# Substitutions in a nanobody modelled against an anti-sigma factor antagonist

The starting design was a 124-residue nanobody (VHH), modelled against a largely helical surface of an anti-sigma factor antagonist from Alphaproteobacteria. Every structure and binding outcome described here was computed rather than measured.

Target sequence: MSGTISVERSDKETVINIKGRFNFEMHSQFRTAYQEDTSKGQKGRKFVIDLSGTEYIDSSALGMLLLLREEAGTNESDIEIINAKPEIRKILETANFQRLFKIS

Starting nanobody: QVQLQESGGGLVQAGGSLRLSCATSTHLSSIQAVAWFRQAPGKEREFVAVLFIDGGYTDYANSVKNRFTISRDNAKNTVYLQMNSLKPEDTAVYYCAALLKLRLGTGVVPRLNWGQGTQVTVSS

Predicted starting complex, target first:
Amino acid sequence: MSGTISVERSDKETVINIKGRFNFEMHSQFRTAYQEDTSKGQKGRKFVIDLSGTEYIDSSALGMLLLLREEAGTNESDIEIINAKPEIRKILETANFQRLFKIS
Amino acid sequence: QVQLQESGGGLVQAGGSLRLSCATSTHLSSIQAVAWFRQAPGKEREFVAVLFIDGGYTDYANSVKNRFTISRDNAKNTVYLQMNSLKPEDTAVYYCAALLKLRLGTGVVPRLNWGQGTQVTVSS
């Protein structure tokens, strides 16, 4: 069962909604969701990763989040992860993602 | 901690080819992903390609699709970037970066490990 990604863009914020399974299969969709905003050199842009519909993540998904952080960091962008379900939040916290991302 | 060493850069005419190497100080089995980034003078660093070691999944920036190929040699602990049909806009310092497999519960903050970079110059 594959996941889906939807994007909501405003002047200073990009919200990436991830539903279902977030793993290798989503890499191209995930990069497409943010690559325009990081390649334009827009400083101070906020990225919000909404995991409310996310039912599964794996180590590849964690890697993809770290790649986004590296690409966004060149533009001094903030990244927040929101609405993770309890089991997914435990995975993020066990990987120390709260030290790299705002998690709420 | 992993050390990365890029090599294979140089000067090439437009339309030419180069193969970059990223030698890692550890077995590739300890690595989650290797990515290539590049930075042209006066521009921000940009993503080029990524290889996820388990599963062999690859992806590319739109600007290099069908011209660049990322691959690996496990015996040499090396990841390659084959660059064909090079254009002057490909001129940049190319960096490899590696993400080690996450070790949960260790207190270690995950991060990318960067090489020193190798210059690629494409003349018209």

Residues are numbered sequentially along each chain, without an antibody numbering scheme. In the binder's CDR1, Q32 hydrogen-bonded to target S59. In CDR2, F52 lay against target F24, H27, S60 and M64, with binder Y57 and D59 also meeting H27. CDR3 covered a mostly nonpolar stretch: binder L99, L102, L104, V109, P110 and L112 spread over target residues including L62, L66, L67, A95, F97 and L100. Framework residues F47 and W114 reached target R31, E70 and E71.

Each variant was made from, and compared with, the best design so far, called the current lead.

## P110→V + L112→E

The binder bearing P110→V + L112→E was predicted to underperform the starting design by a wide margin. Binder P110 had rested on target L66, F97 and L100, and binder L112 on target L67 and E70, but the variant could not be placed reliably. Losing the proline ring and putting an acid beside target E70 were both plausible causes. The starting design remained the current lead.

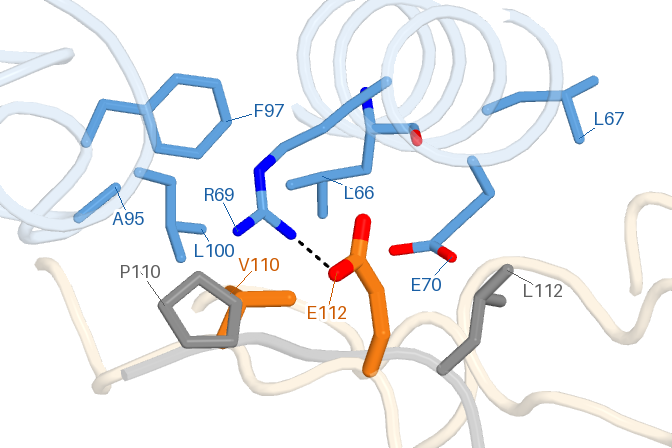
P110→V + L112→E near target L66, L67, E70, F97 and L100, with old side chains in gray, new ones in orange and target residues in blue. Throughout, dashed lines are the polar contacts of just the one model drawn; the text follows the consensus of the predictions, so the two can differ.

## F52→W

After F52→W, the binder was predicted to bind much more tightly. Tryptophan kept the contacts with target F24 and M64, gave up H27 and S60, and reached G63. Because glycine has no side chain, it leaves a shallow space on a helix, which the broad indole ring may have covered well. Nearby, binder V50 met target L67 and binder D59 met target R31. This variant became the current lead.

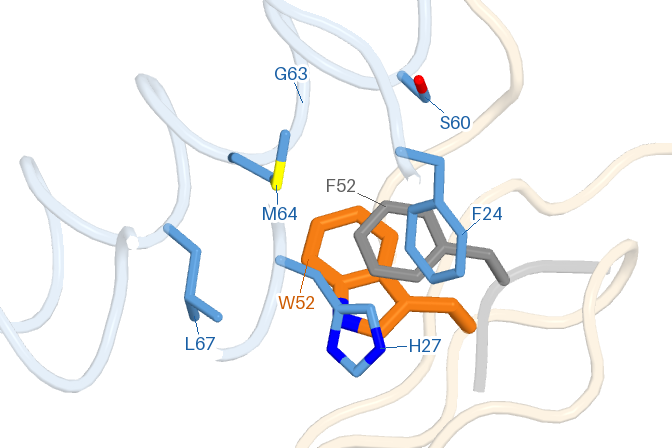
F52→W among target F24, H27, S60, G63 and M64.

## Q32→L + W52→F

The modelled complex with the binder bearing Q32→L + W52→F was likely looser than with the current lead. Leucine touched target S59 but could not keep glutamine's hydrogen bond to its backbone. Phenylalanine met only target S60, leaving F24, G63 and M64. The reversal at binder position 52 could have explained the decline, though leucine's share was unknown. Neither substitution was kept.

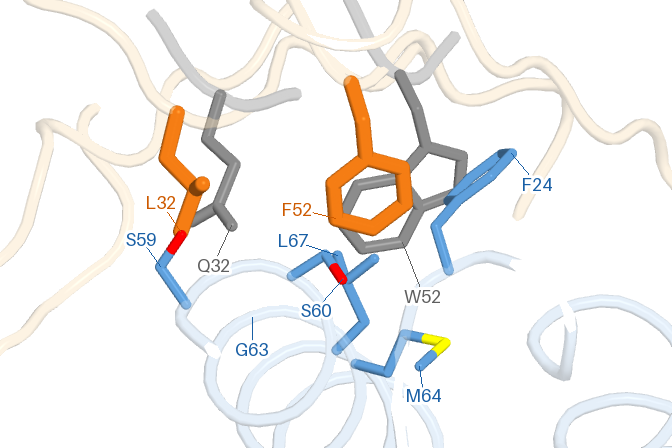
Q32→L + W52→F near target F24, S59, S60, G63 and M64.

## R111→T

Under R111→T, the interface was predicted to become neither stronger nor weaker. Binder R111 had stood close to the like charge of target R69, whereas threonine only grazed target L100. Binder D59 gained a salt bridge to target R31 but lost its hydrogen bond to H27. Any relief of repulsion was apparently small or offset, and the current lead was unchanged.

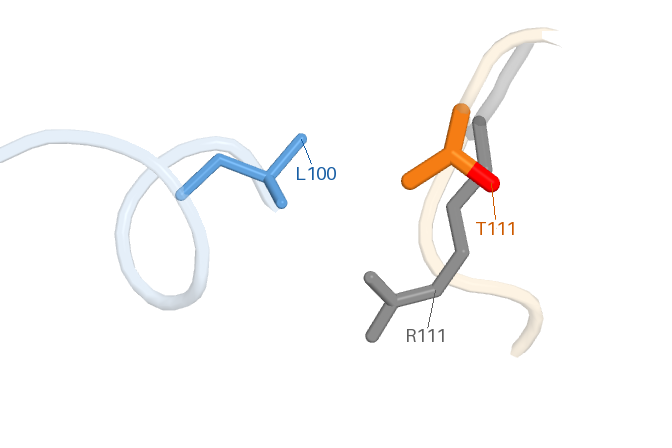
R111→T beside target L100.

## L104→F

The L104→F form of the binder was predicted to grip the target more tightly. Leucine had touched only target A95, while phenylalanine extended across S59, L62, T94 and A95. The larger, flat ring probably buried more of the surface between these helical segments. Binder R111 also settled against target L100. The new current lead carried both W52 and F104.

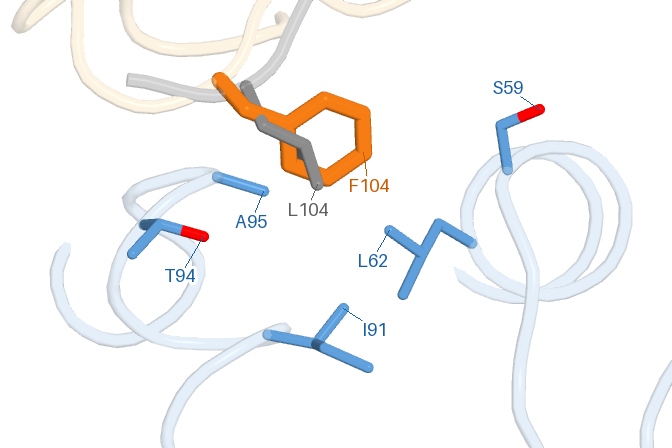
L104→F among target S59, L62, I91, T94 and A95.

## W52→Y

The binder bearing W52→Y fell far below the current lead in predicted binding. Tyrosine held target M64 and reached H27, but lost F24 and G63. Binder Y57 also left target F24, hydrogen-bonding instead to the backbone of S28. A single ring with a hydroxyl apparently could not reproduce the fit of the indole, so W52 stayed.

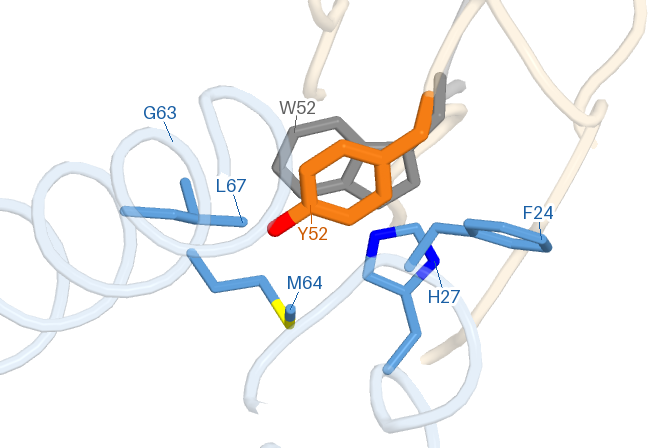
W52→Y near target F24, H27, G63 and M64.

## P110→I

After P110→I, the binder was expected to bind much more loosely. Isoleucine touched target A95 in place of L66, F97 and L100, and binder V50 and L99 lost their contacts with target L67 and L66, respectively. Since isoleucine is also hydrophobic, proline's value probably lay in its compact shape and its restraint of the CDR3 backbone. Proline was retained.

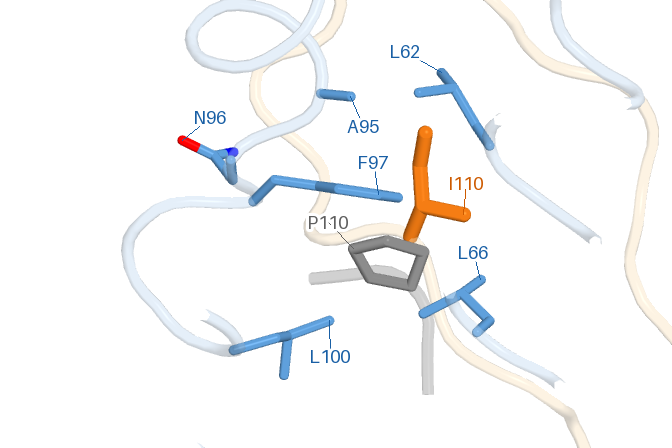
P110→I near target L66, A95, F97 and L100.

## W52→F

The complex with the binder bearing W52→F was predicted to be far looser than with the current lead. Phenylalanine met target H27, M64 and L67 but, like tyrosine, missed F24 and G63. Tyrosine's hydroxyl was therefore unlikely to have been its only difficulty, and the shape of the ring seemed to matter. The current lead kept W52.

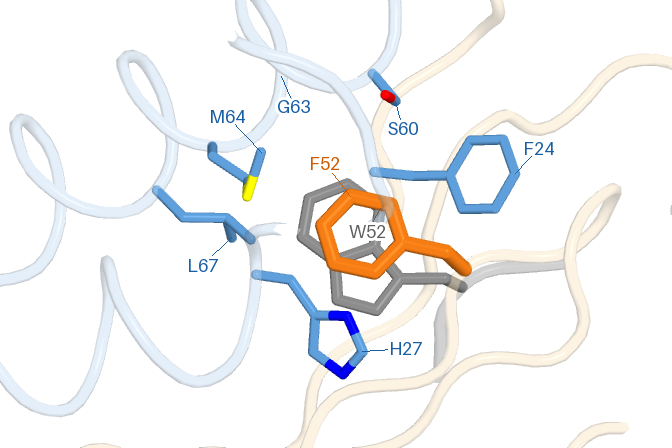
W52→F among target F24, H27, G63, M64 and L67.

## D59→N + L112→D

Under D59→N + L112→D, the predicted interface became much weaker, and no dependable binding arrangement emerged. Binder D59 had lain against target R31, and binder L112 against target E70. The pair removed a negative charge beside an arginine and introduced one beside a glutamate. Either could have been costly, and both were discarded.

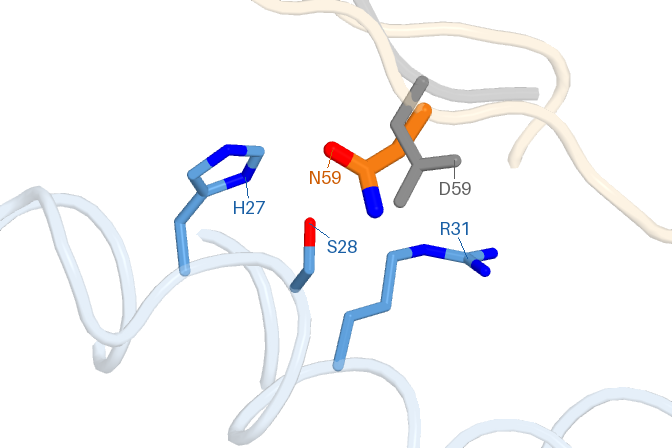
D59→N near target H27, S28 and R31.

## F104→L + V108→T

The F104→L + V108→T form was predicted to hold the target less tightly. Leucine kept target T94 and A95 but no longer reached S59 or L62. Threonine preserved valine's hydrogen bond to target N96, as suits a bond made through the binder's backbone. The decline was consistent with undoing L104→F, although threonine was not tested alone. The current lead stood.

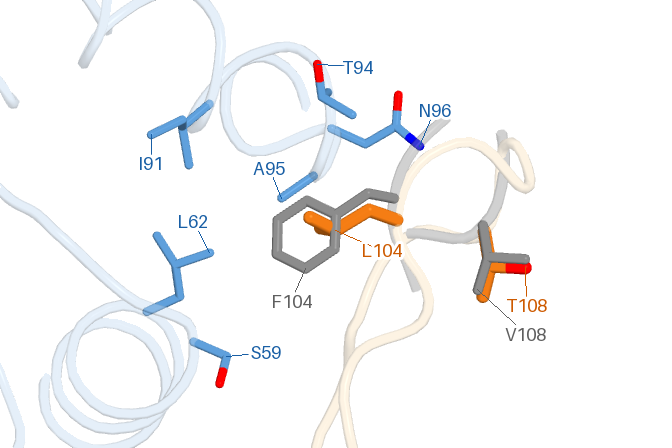
F104→L + V108→T near target S59, L62, T94, A95 and N96.

## D59→R + R111→G

The binder bearing D59→R + R111→G was computed to underperform the current lead. The new arginine lay against target H27 and R31 and hydrogen-bonded to S28, but brought a positive charge next to R31. Glycine gave up the contact of binder R111 with target L100 and may have loosened the loop. The two effects could not be separated, and neither substitution was carried forward.

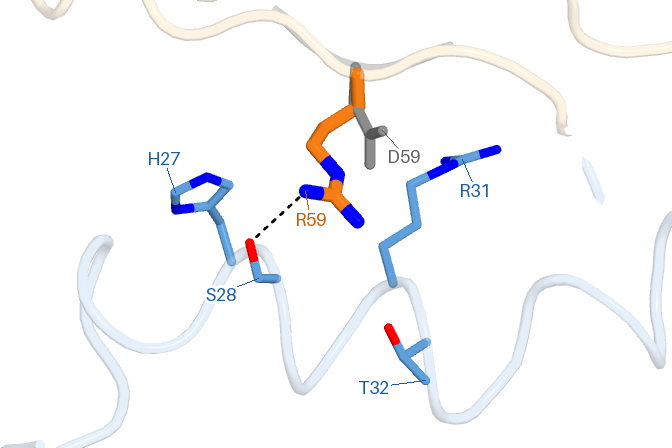
D59→R near target H27, S28, R31 and T32.

## W52→F + P110→G

After W52→F + P110→G, the binder was predicted to bind far more loosely. The variant had no trustworthy position on the target, so nothing could be said about what replaced the contacts of W52 with target F24, G63 and M64, or those of P110 with target L66, F97 and L100. W52→F alone had already caused a large predicted loss, leaving glycine's contribution uncertain. The pair was dropped.

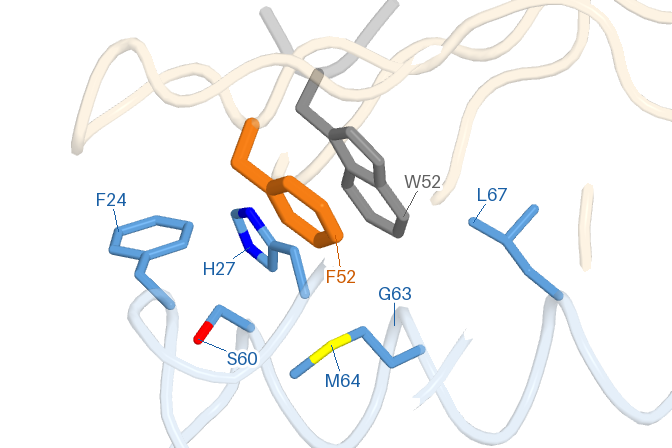
W52→F near target F24, H27, S60, G63 and M64.

## L99→F + F104→Y

The complex with the binder bearing L99→F + F104→Y was likely looser in the model than with the current lead. Phenylalanine at binder position 99 touched target G63 and L66, just as leucine had. Tyrosine kept target L62, T94 and A95 but lost S59. Crowding or a partly buried hydroxyl might have contributed, but such similar contacts gave no clear explanation. Binder L99 and F104 stayed.

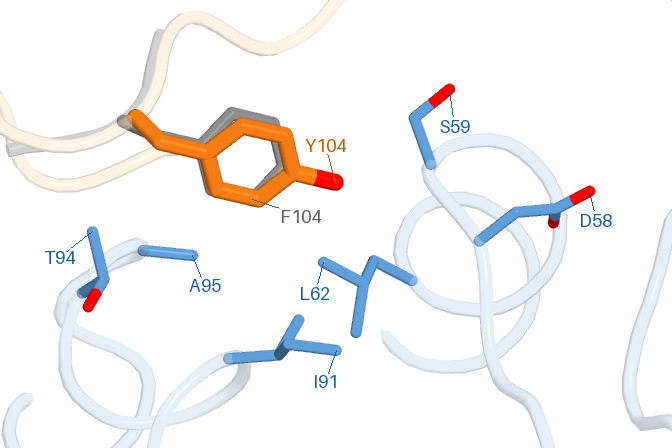
F104→Y near target D58, S59, L62, T94 and A95.

## W52→V + P110→W

Under W52→V + P110→W, the interface was expected to weaken greatly, and the binder's placement became uncertain. Valine offered far less surface than the indole that had spanned target F24, G63 and M64. Tryptophan was probably too bulky for proline's place among target L66, F97 and L100. Neither effect was isolated, and the current lead was retained.

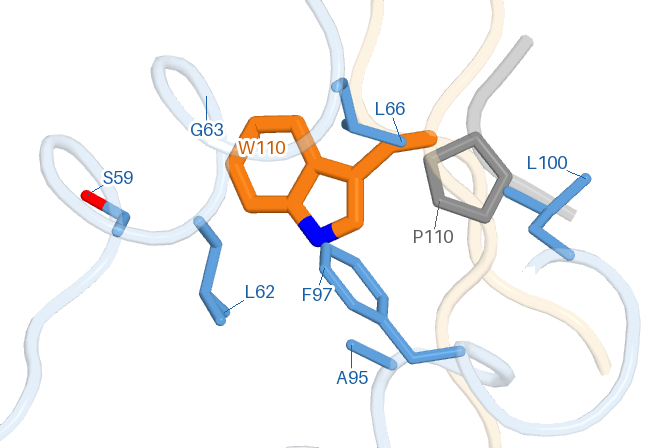
P110→W, with the variant laid onto the earlier design's pose, near target L62, L66, A95, F97 and L100.

## G105→V

The G105→V form had a weaker predicted grip on the target. The backbone of binder G105 had hydrogen-bonded to the backbone of target T94, whereas the valine backbone bonded to target N96. Glycine can adopt conformations that a branched residue resists, so valine probably reshaped this part of CDR3. Binder R111 also lost target L100. Glycine was kept.

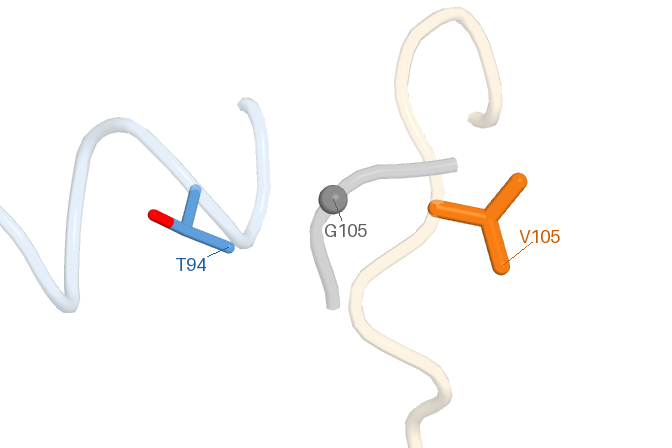
G105→V beside target T94.

## P110→A + R111→I

The binder bearing P110→A + R111→I was predicted to perform far worse than the current lead. Alanine only brushed target L66 and lost F97 and L100, while isoleucine made no lasting contact in place of arginine's with target L100. Binder F37 and V50 also came away from target L67. The earlier single substitutions at these positions made the loss of proline the likelier cause, without proving it. Both substitutions were set aside.

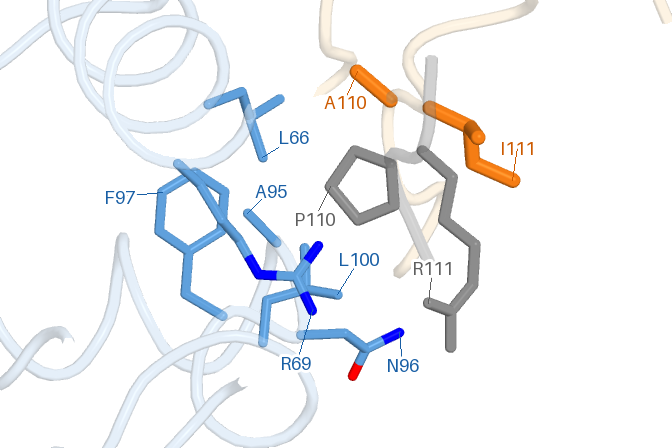
P110→A + R111→I near target L66, R69, F97 and L100.

## Q32→E + A33→F

After Q32→E + A33→F, the binder was predicted to bind more tightly. Glutamate lost glutamine's hydrogen bond to the backbone of target S59 and only skimmed S59 and S60. Alanine had made no persistent contact, but phenylalanine lay on target G63 and L67. Binder W52 and Y57 shifted away from target F24, with W52 gaining H27 and Y57 hydrogen-bonding to the backbone of S28.

The added nonpolar packing was a plausible source of the gain, although neither substitution was tested alone. Both entered the current lead.

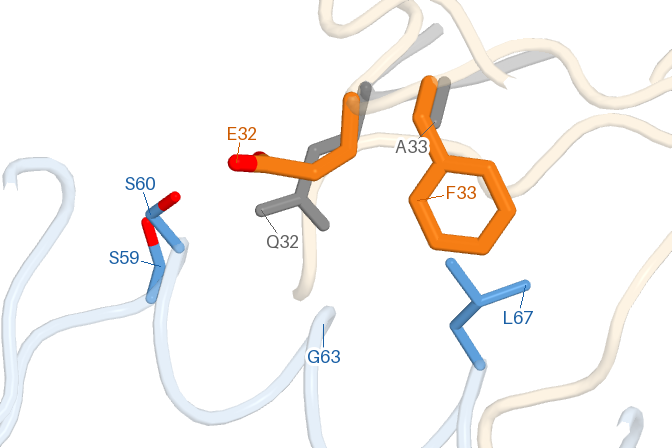
Q32→E + A33→F near target S59, S60, G63 and L67.

## P110→K

The complex with the binder bearing P110→K was computed to be much looser than with the current lead. Lysine made only glancing contact with target L66, A95 and L100, and none with F97. The backbone hydrogen bonds from binder G105 to target T94 and from binder V108 to target N96 also vanished. A flexible, charged residue probably suited neither the nonpolar site nor the loop's shape, and P110 remained.

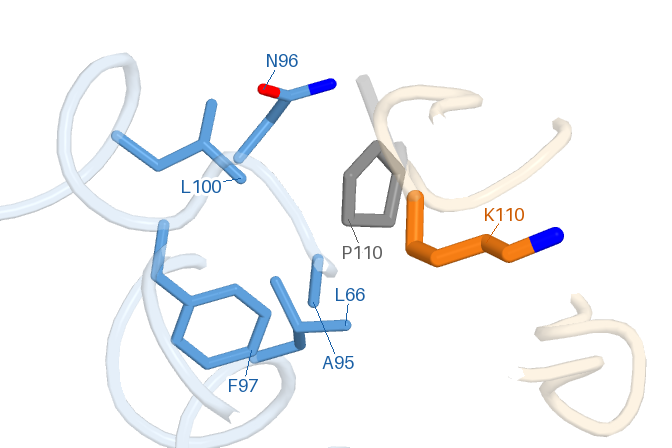
P110→K near target L66, A95, N96, F97 and L100.

## W52→T

Under W52→T, the interface was predicted to become weaker. Tryptophan had covered target H27, S60, G63 and M64, while threonine touched only F24. Binder F47 and V50 shifted toward target H27 and F24, respectively, which may have partly compensated. The loss was milder than with phenylalanine or tyrosine, but those had been tested before E32 and F33 were present, so the comparison was indirect. W52 was retained.

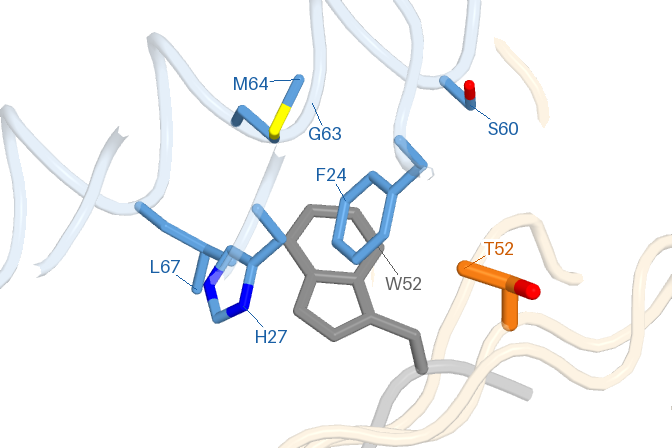
W52→T among target F24, H27, S60, G63 and M64.

## The final design

The best design carried Q32→E + A33→F + F52→W + L104→F. It was predicted to bind far better than the starting design, with a confidently modelled interface.

Final nanobody: QVQLQESGGGLVQAGGSLRLSCATSTHLSSIEFVAWFRQAPGKEREFVAVLWIDGGYTDYANSVKNRFTISRDNAKNTVYLQMNSLKPEDTAVYYCAALLKLRFGTGVVPRLNWGQGTQVTVSS

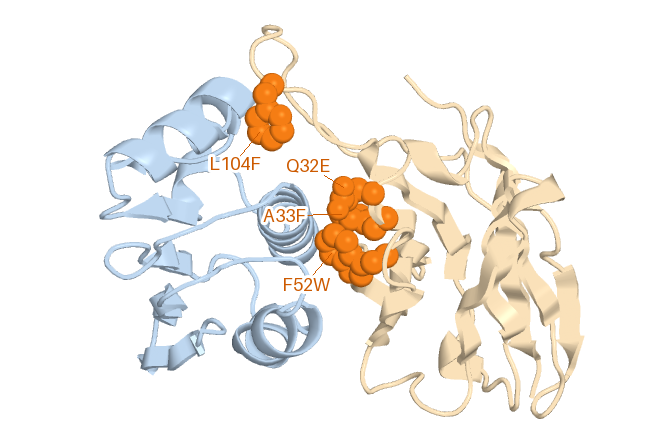
The whole final complex, with the target in pale blue, the binder in pale orange and the side chains that differ from the start as orange spheres.

## What the predictions favor against this target

The predictions favored broad aromatic side chains over the target helix running from S59 to L67. Tryptophan at binder position 52 covered target H27, S60, G63 and M64, and phenylalanine at binder position 104 bridged target L62, T94 and A95. Phenylalanine at binder position 33 added contact with target G63 and L67, though its support came only from a pair with E32.

In CDR3, the models favored proline at position 110, seated against target L66, F97 and L100, and glycine at position 105, bonded through its backbone to target T94. Every variant lacking that proline suffered a large predicted loss, whether the replacement was small, bulky or charged. Binder position 111 was more permissive, accepting threonine with little predicted change.

On weaker evidence from paired substitutions, the predictions favored keeping binder D59, which formed a salt bridge with target R31 in the final design, and keeping acids out of binder position 112 beside target E70. Above all, they argued against replacing binder W52 or P110, even with residues of seemingly similar chemistry.